The target is the NTF2-related export protein from Baetidae.

Target sequence: MNKSQRDKNDLACQAADEFCKLYYECMDKTRHLINKLYLDSGLMVYNGTGVSGKDNIQKFIAELPATSHTISSLDAQPISEFAVGQQSTLTILIAGNVRIADRKPAYFVQDFTVTVHDSKWRIVSDCFRLQEPMT

Starting minibinder: SPPVIREADVDLAGRRYTFEYDANDPLGFALYLYAFIDENFSGDDADEAYDAAIDLFFELVFGRQ

In silico complex, binder last:
């Protein structure tokens, strides 16, 4: 990885860190704003359930129990122009713990793809999975 | 890190505002704007103002990617 590419990755990780702080602040405390982070045609998969479009994502998230997220680790990477052309696009991988309602914290992983569309940055893809203990 | 104070000119639902903010704390600025919008706007105007505040947050955070 050359120096110019390392600098781009560092900036991506810094941006992703700030984005994720806002995301979980919204998800945990101001959930009615969460849909505004998604592209109109954004896609979400939540524990295997697919949801299409920001209005449907808002409705789905509004019906979830209250959450409290803690980020343990975060990785971010620009997607190669080979895959997305000239569109600025980042992938963000998060691992952490979430308390749902008053239950014990559970491990989670979440993957965001964030892109520029019509000169605005938005979530285009969101994949969330609770990590269950092995039985 | 010490704060880096900057100014942002923001159009919130058709009204022009100037805010000082810490460039090292974009989350804090976003949360300040949400509280400001909660106090000063309602209905469709608040909805438009939240869109503008979120656009600004993304630009401050991702605009140099």

All structures and changes in binding described here come from computational modelling of the interface, and none has been measured.

What does D51P/F58W do in the binder's second helix? Predicted affinity stays about the same, so the starting design remains the incumbent, the best design so far. Proline gives up the salt bridge from D51 to the target's K36. Tryptophan keeps the contacts F58 made with target F19 and W121 but trades L37 for V114. The substitutions may each be tolerated, or they may offset each other.

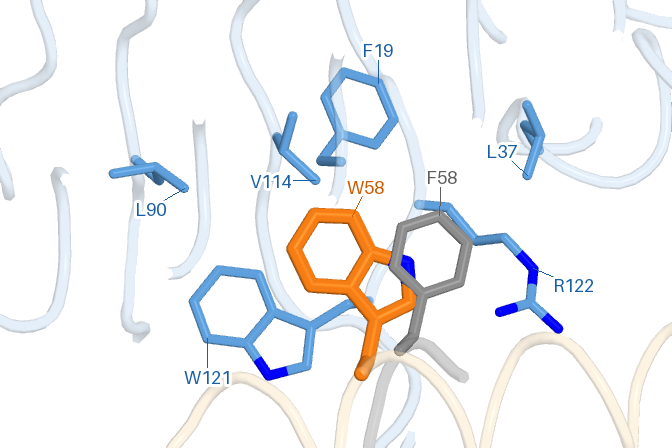
F58W is shown with the old side chain in gray, the new one in orange, and target residues including F19, L37, V114 and W121 in blue. These views use one predicted model apiece and draw its polar contacts as dashes; the text counts only contacts that most of the models share.

How does F62L fare near the end of that helix? It is expected to reduce affinity. The binder's F62 lies against a hydrophobic patch formed by target A15, F19, L90, V114 and W121, of which leucine reaches only A15 and W121. New hydrogen bonds from the binder's tail apparently cannot make up for the missing ring.

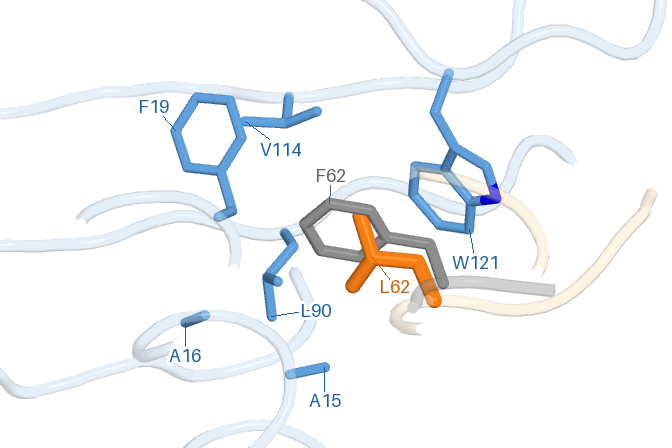
F62L is shown with target A15, F19, L90, V114 and W121.

What about F57H/F62L? The predicted effect is negative. Binder F57 rests on target E18, F19 and L22, whereas the more polar histidine hydrogen-bonds to the E18 backbone and packs only against L22. Leucine at 62 again covers less of its patch. Since F62L was unfavorable alone, the cost of the histidine is unclear.

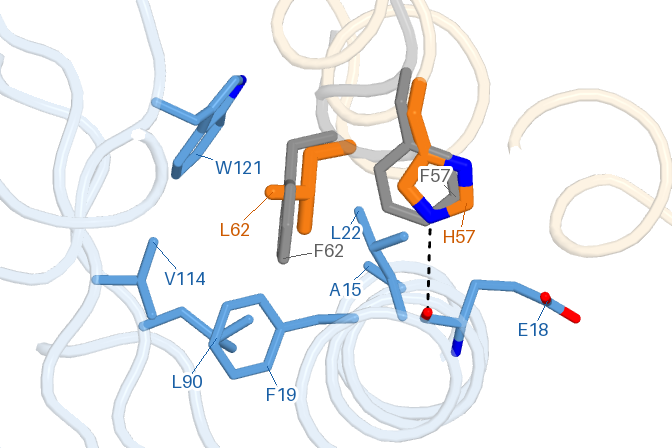
F57H/F62L is shown with target A15, E18, F19, L22 and W121.

What follows from D51Q in the second helix? This step is expected to enhance affinity, and it gives a new incumbent. Glutamine replaces the salt bridge to target K36 with a hydrogen bond to that residue's backbone, while still packing against it. The longer, neutral amide seems to suit the spot, even though binder D47 loses its backbone hydrogen bond with K36 and binder D55 its salt bridge to target K120.

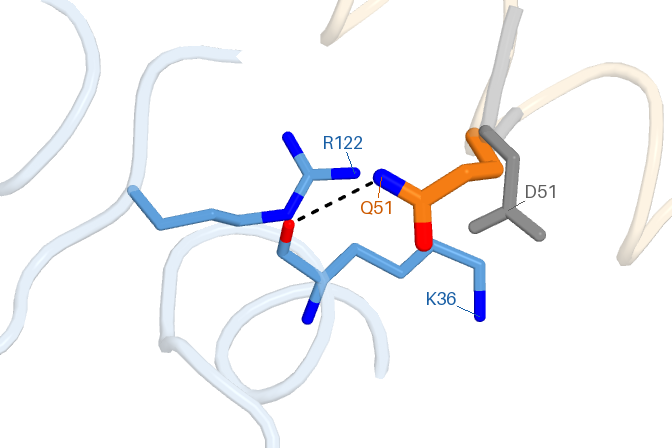
D51Q is shown with target K36 and R122.

How does the incumbent respond to L31M/Y50K, one substitution in each helix? The predicted effect is strongly negative. Binder position 31 still touches target E25, and position 50 still touches target L33 and K36, so the contacts do little to explain the drop. Replacing a broad ring with a positive charge beside K36 could be costly, but this step does not separate the two substitutions.

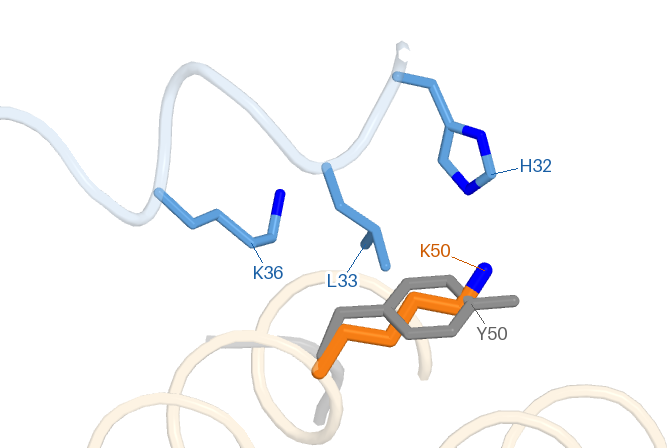
Y50K is shown with target H32, L33 and K36.

What happens with F62N? Affinity is expected to fall. The small, polar asparagine only grazes target A15, S119 and W121, and lacks the ring's contacts with F19 and L90. In the binder's first helix, P26 and L27 also lose touch with target E18 and K21, respectively. This suggests that F62 helps seat the whole binder.

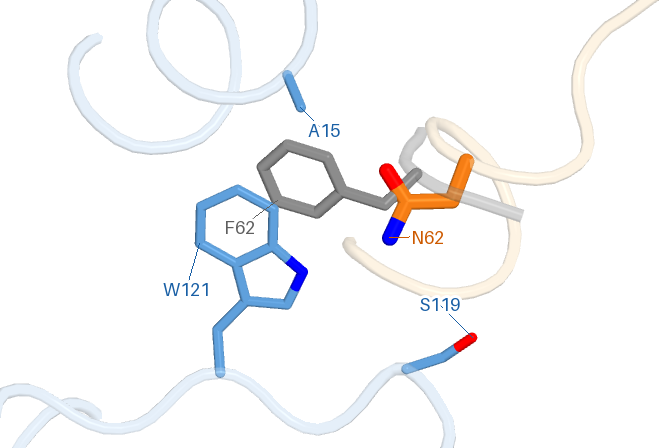
F62N is shown with target A15, S119 and W121, with the old binder laid onto the new pose.

What is the effect of A30G/V61L? The pair is expected to reduce affinity sharply. Glycine removes the light contact between binder A30 and target L22, and may also loosen the first helix. Leucine at 61 keeps target E18 but exchanges A15 for F19, while binder F57 loses its contact with E18. Either substitution could be responsible.

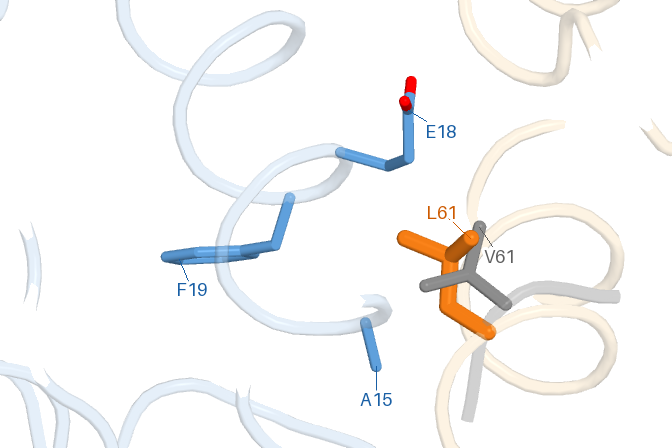
V61L is shown with target A15, E18 and F19.

What does D55S do in the middle of the second helix? The predicted effect is strongly negative, and the model can no longer place the binder reliably. In the incumbent, D55 packs against target K120 and forms a salt bridge with R122, both on a strand. Serine is short and uncharged, so losing that pairing is a likely cause, although its own contacts are unknown.

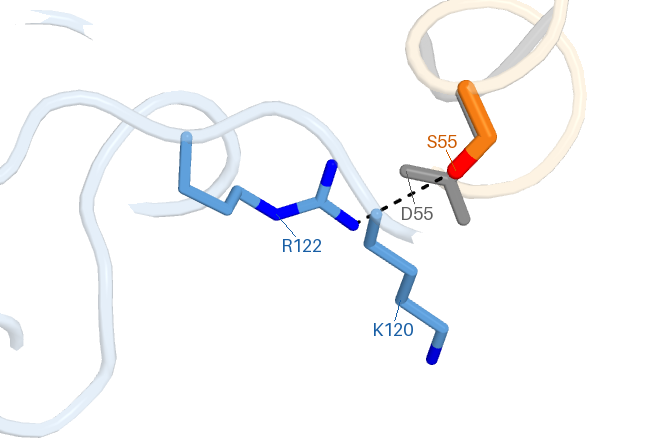
D55S is shown with target K120 and R122.

How does F57L/F62V turn out? A large reduction in affinity is expected. Leucine at 57 merely brushes target L22, where the ring covered E18, F19 and L22. Valine at 62 touches target A15, E18 and W121 but misses F19 and L90, and binder P26 and L27 lose contacts as well. Both new side chains are hydrophobic, so the trouble is probably their smaller size and different shape.

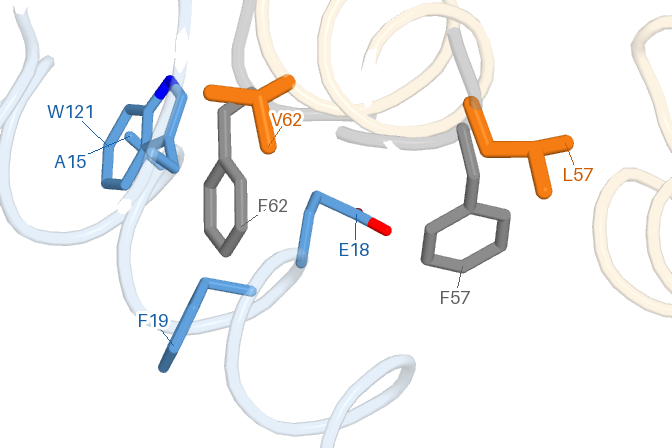
F57L/F62V is shown with target A15, E18, F19 and W121, with the old binder laid onto the new pose.

What comes of V61I? The predicted effect is neutral, and the incumbent stays. Isoleucine preserves valine's contacts with target A15 and E18 and adds F19, with no clear benefit. Unlike the leucine tried earlier, it shares valine's branching next to the backbone, which may help it stay against A15.

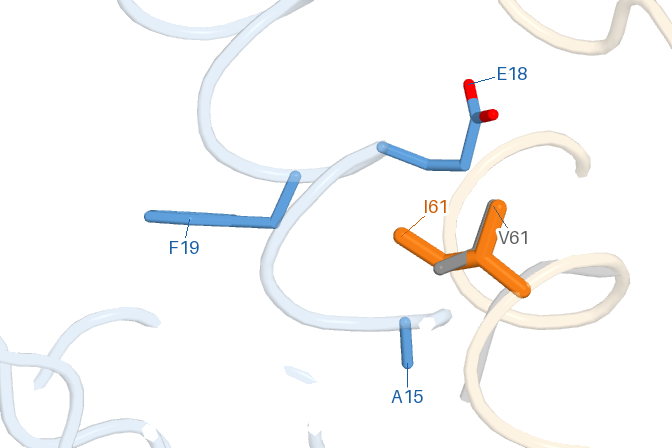
V61I is shown with target A15, E18 and F19.

What about L31N in the first helix? Affinity is expected to be essentially unchanged, so the substitution is not kept. Binder L31 lies against target E25, and asparagine offers that residue a hydrogen bond instead. Next to this charged side chain, a polar contact appears to serve about as well as a nonpolar one.

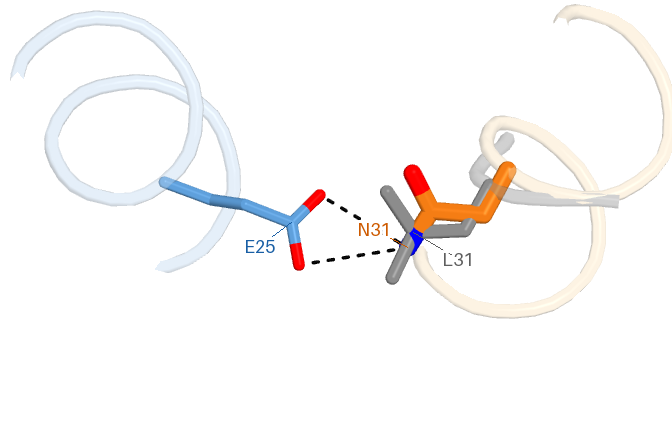
L31N is shown with target E25.

What does L27F/D55W bring? It is expected to reduce affinity greatly, and the position of the binder becomes uncertain. Binder L27 had rested on target K21, L22 and E25, but the contacts of the new rings cannot be read. Tryptophan removes the charge that paired with target R122, as serine did, which makes D55W the likelier cause without clearing L27F.

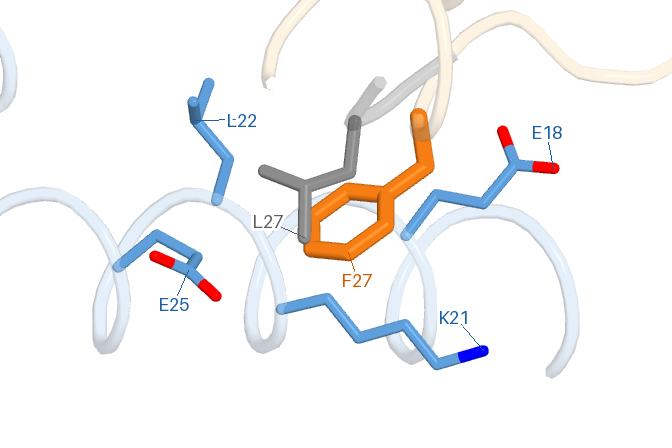
L27F is shown with target E18, K21, L22 and E25.

How does L31F/D47N fare? The predicted effect is negative. Phenylalanine at 31 packs against target E25, as leucine did. Asparagine at 47, in the second helix, cannot form the aspartate's salt bridge to target K36 and makes only faint contact with it. The lost charge is a plausible explanation, though the added bulk at 31 could contribute.

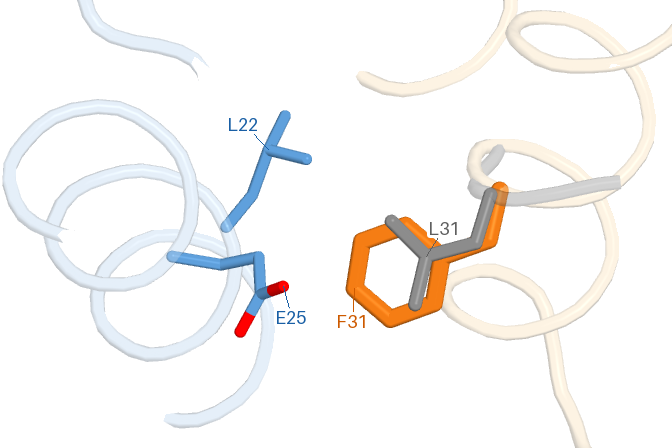
L31F is shown with target L22 and E25.

What happens when Q51N shortens the amide by one carbon? It is expected to reduce affinity. Asparagine still hydrogen-bonds to target K36, but glutamine's backbone bond and packing are gone. Binder D55 regains its salt bridge to target K120, evidently without making up the difference. Glutamine's reach therefore seems to matter at this position.

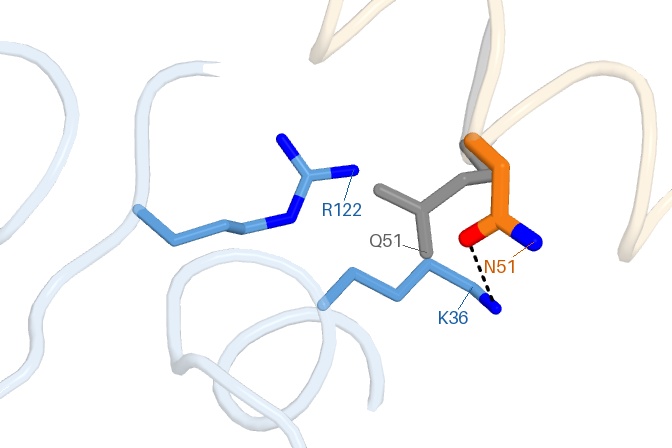
Q51N is shown with target K36 and R122.

What does adding a hydroxyl through F58Y do? Predicted affinity drops steeply, and no trustworthy binding arrangement emerges. Binder F58 sits among the hydrophobic target residues F19, L37 and W121. Because the larger tryptophan was tolerated alongside D51P, bulk alone is a poor explanation. More likely, the hydroxyl would be buried without a hydrogen-bonding partner.

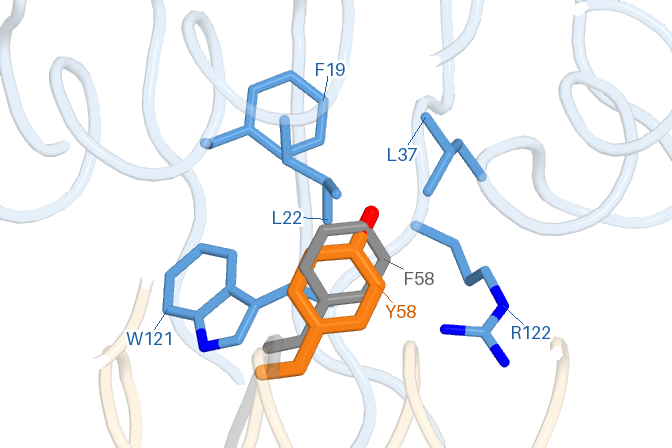
F58Y is shown with target F19, L22, L37, W121 and R122.

And what does removing a hydroxyl through Y34F do in the first helix? The predicted effect is positive, and this design becomes the incumbent, carrying D51Q with it. In the previous incumbent, Y34 packs only against target L33, while phenylalanine reaches both L22 and L33. A wholly nonpolar ring probably settles more easily between the two leucines.

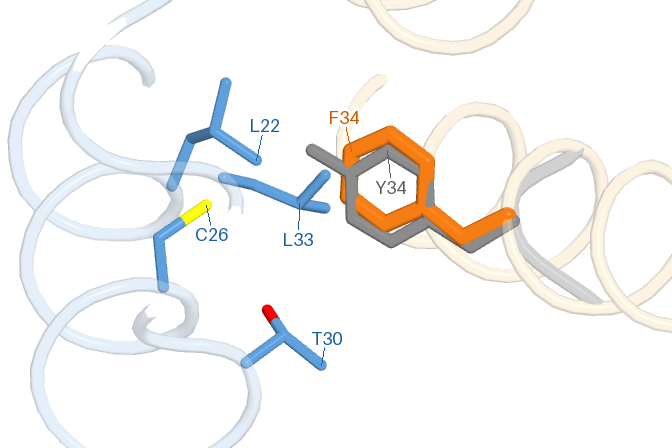
Y34F is shown with target L22, C26, T30 and L33.

How does D47E compare? No appreciable change in affinity is expected, and the aspartate stays. Glutamate keeps the salt bridge to target K36 and adds some packing against it. Taken with the step that included D47N, this suggests that charge matters more than length at binder position 47.

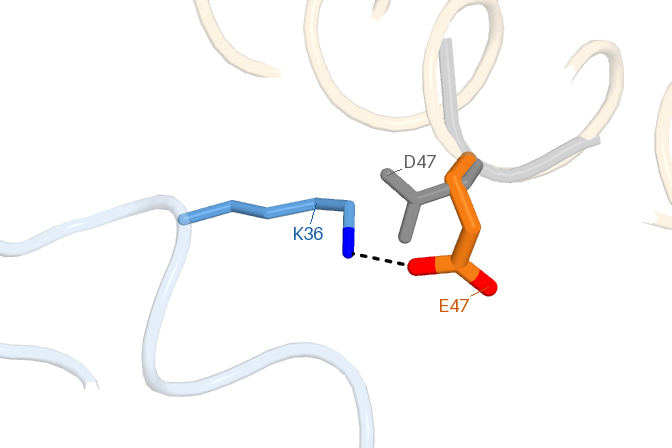
D47E is shown with target K36.

What is the result of L27Y/F58L? The pair is expected to enhance affinity, and both substitutions join the incumbent. Tyrosine at 27 keeps leucine's contacts with target K21 and L22, packs against and hydrogen-bonds to E25, and makes a backbone hydrogen bond with E18. Leucine at 58 retains target F19, L37 and W121. Elsewhere, binder A30 packs against target L22 and binder F62 reaches target I92, although binder D25 comes close to the like-charged target E18. The new hydrogen bonds may help, as may a better fit at 58, but neither substitution was tried alone.

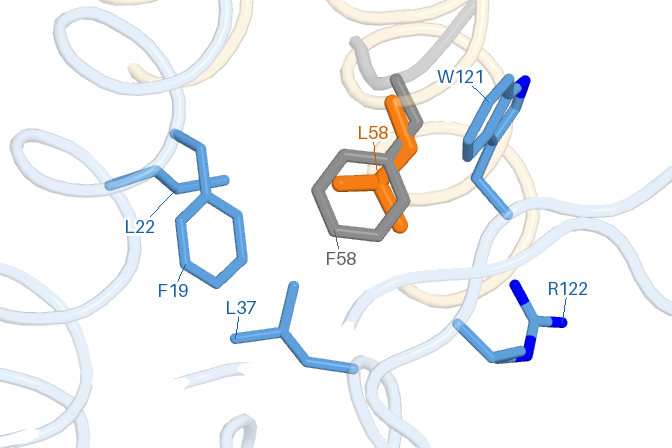
F58L is shown with target F19, L22, L37, W121 and R122.

The best design overall carries L27Y/Y34F/D51Q/F58L. Its interface is modelled with confidence, and its predicted affinity is far higher than that of the starting design.

Final sequence: SPPVIREADVDLAGRRYTFEYDANDPYGFALYLFAFIDENFSGDDADEAYQAAIDLFLELVFGRQ

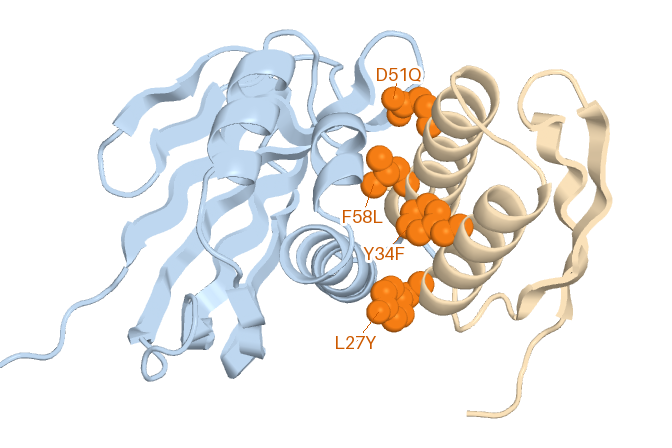
The whole final complex is shown with the target in pale blue, the binder in pale orange, and the side chains that differ from the start as orange spheres.

For this target, the predictions favor a binder that covers the hydrophobic surface around F19, L22, L33, L37 and W121. Binder position 62 does best with phenylalanine, which reaches the strand residues L90, I92 and V114. Position 58 suits a hydrophobic side chain such as leucine, position 34 prefers phenylalanine to tyrosine, and position 61 accepts valine or isoleucine. F57 and Y50 are worth keeping, and Y27 pairs well with L58, though the evidence for these comes only from combined substitutions.

Among the polar contacts, the predictions favor aspartate at binder position 55 facing target R122, glutamine at 51 reaching the backbone of target K36, and probably an acid at 47 for the same lysine. Position 31 takes leucine or asparagine about equally well. The changes to avoid are a smaller side chain at 62, tyrosine at 58, asparagine at 51 and loss of the acid at 55.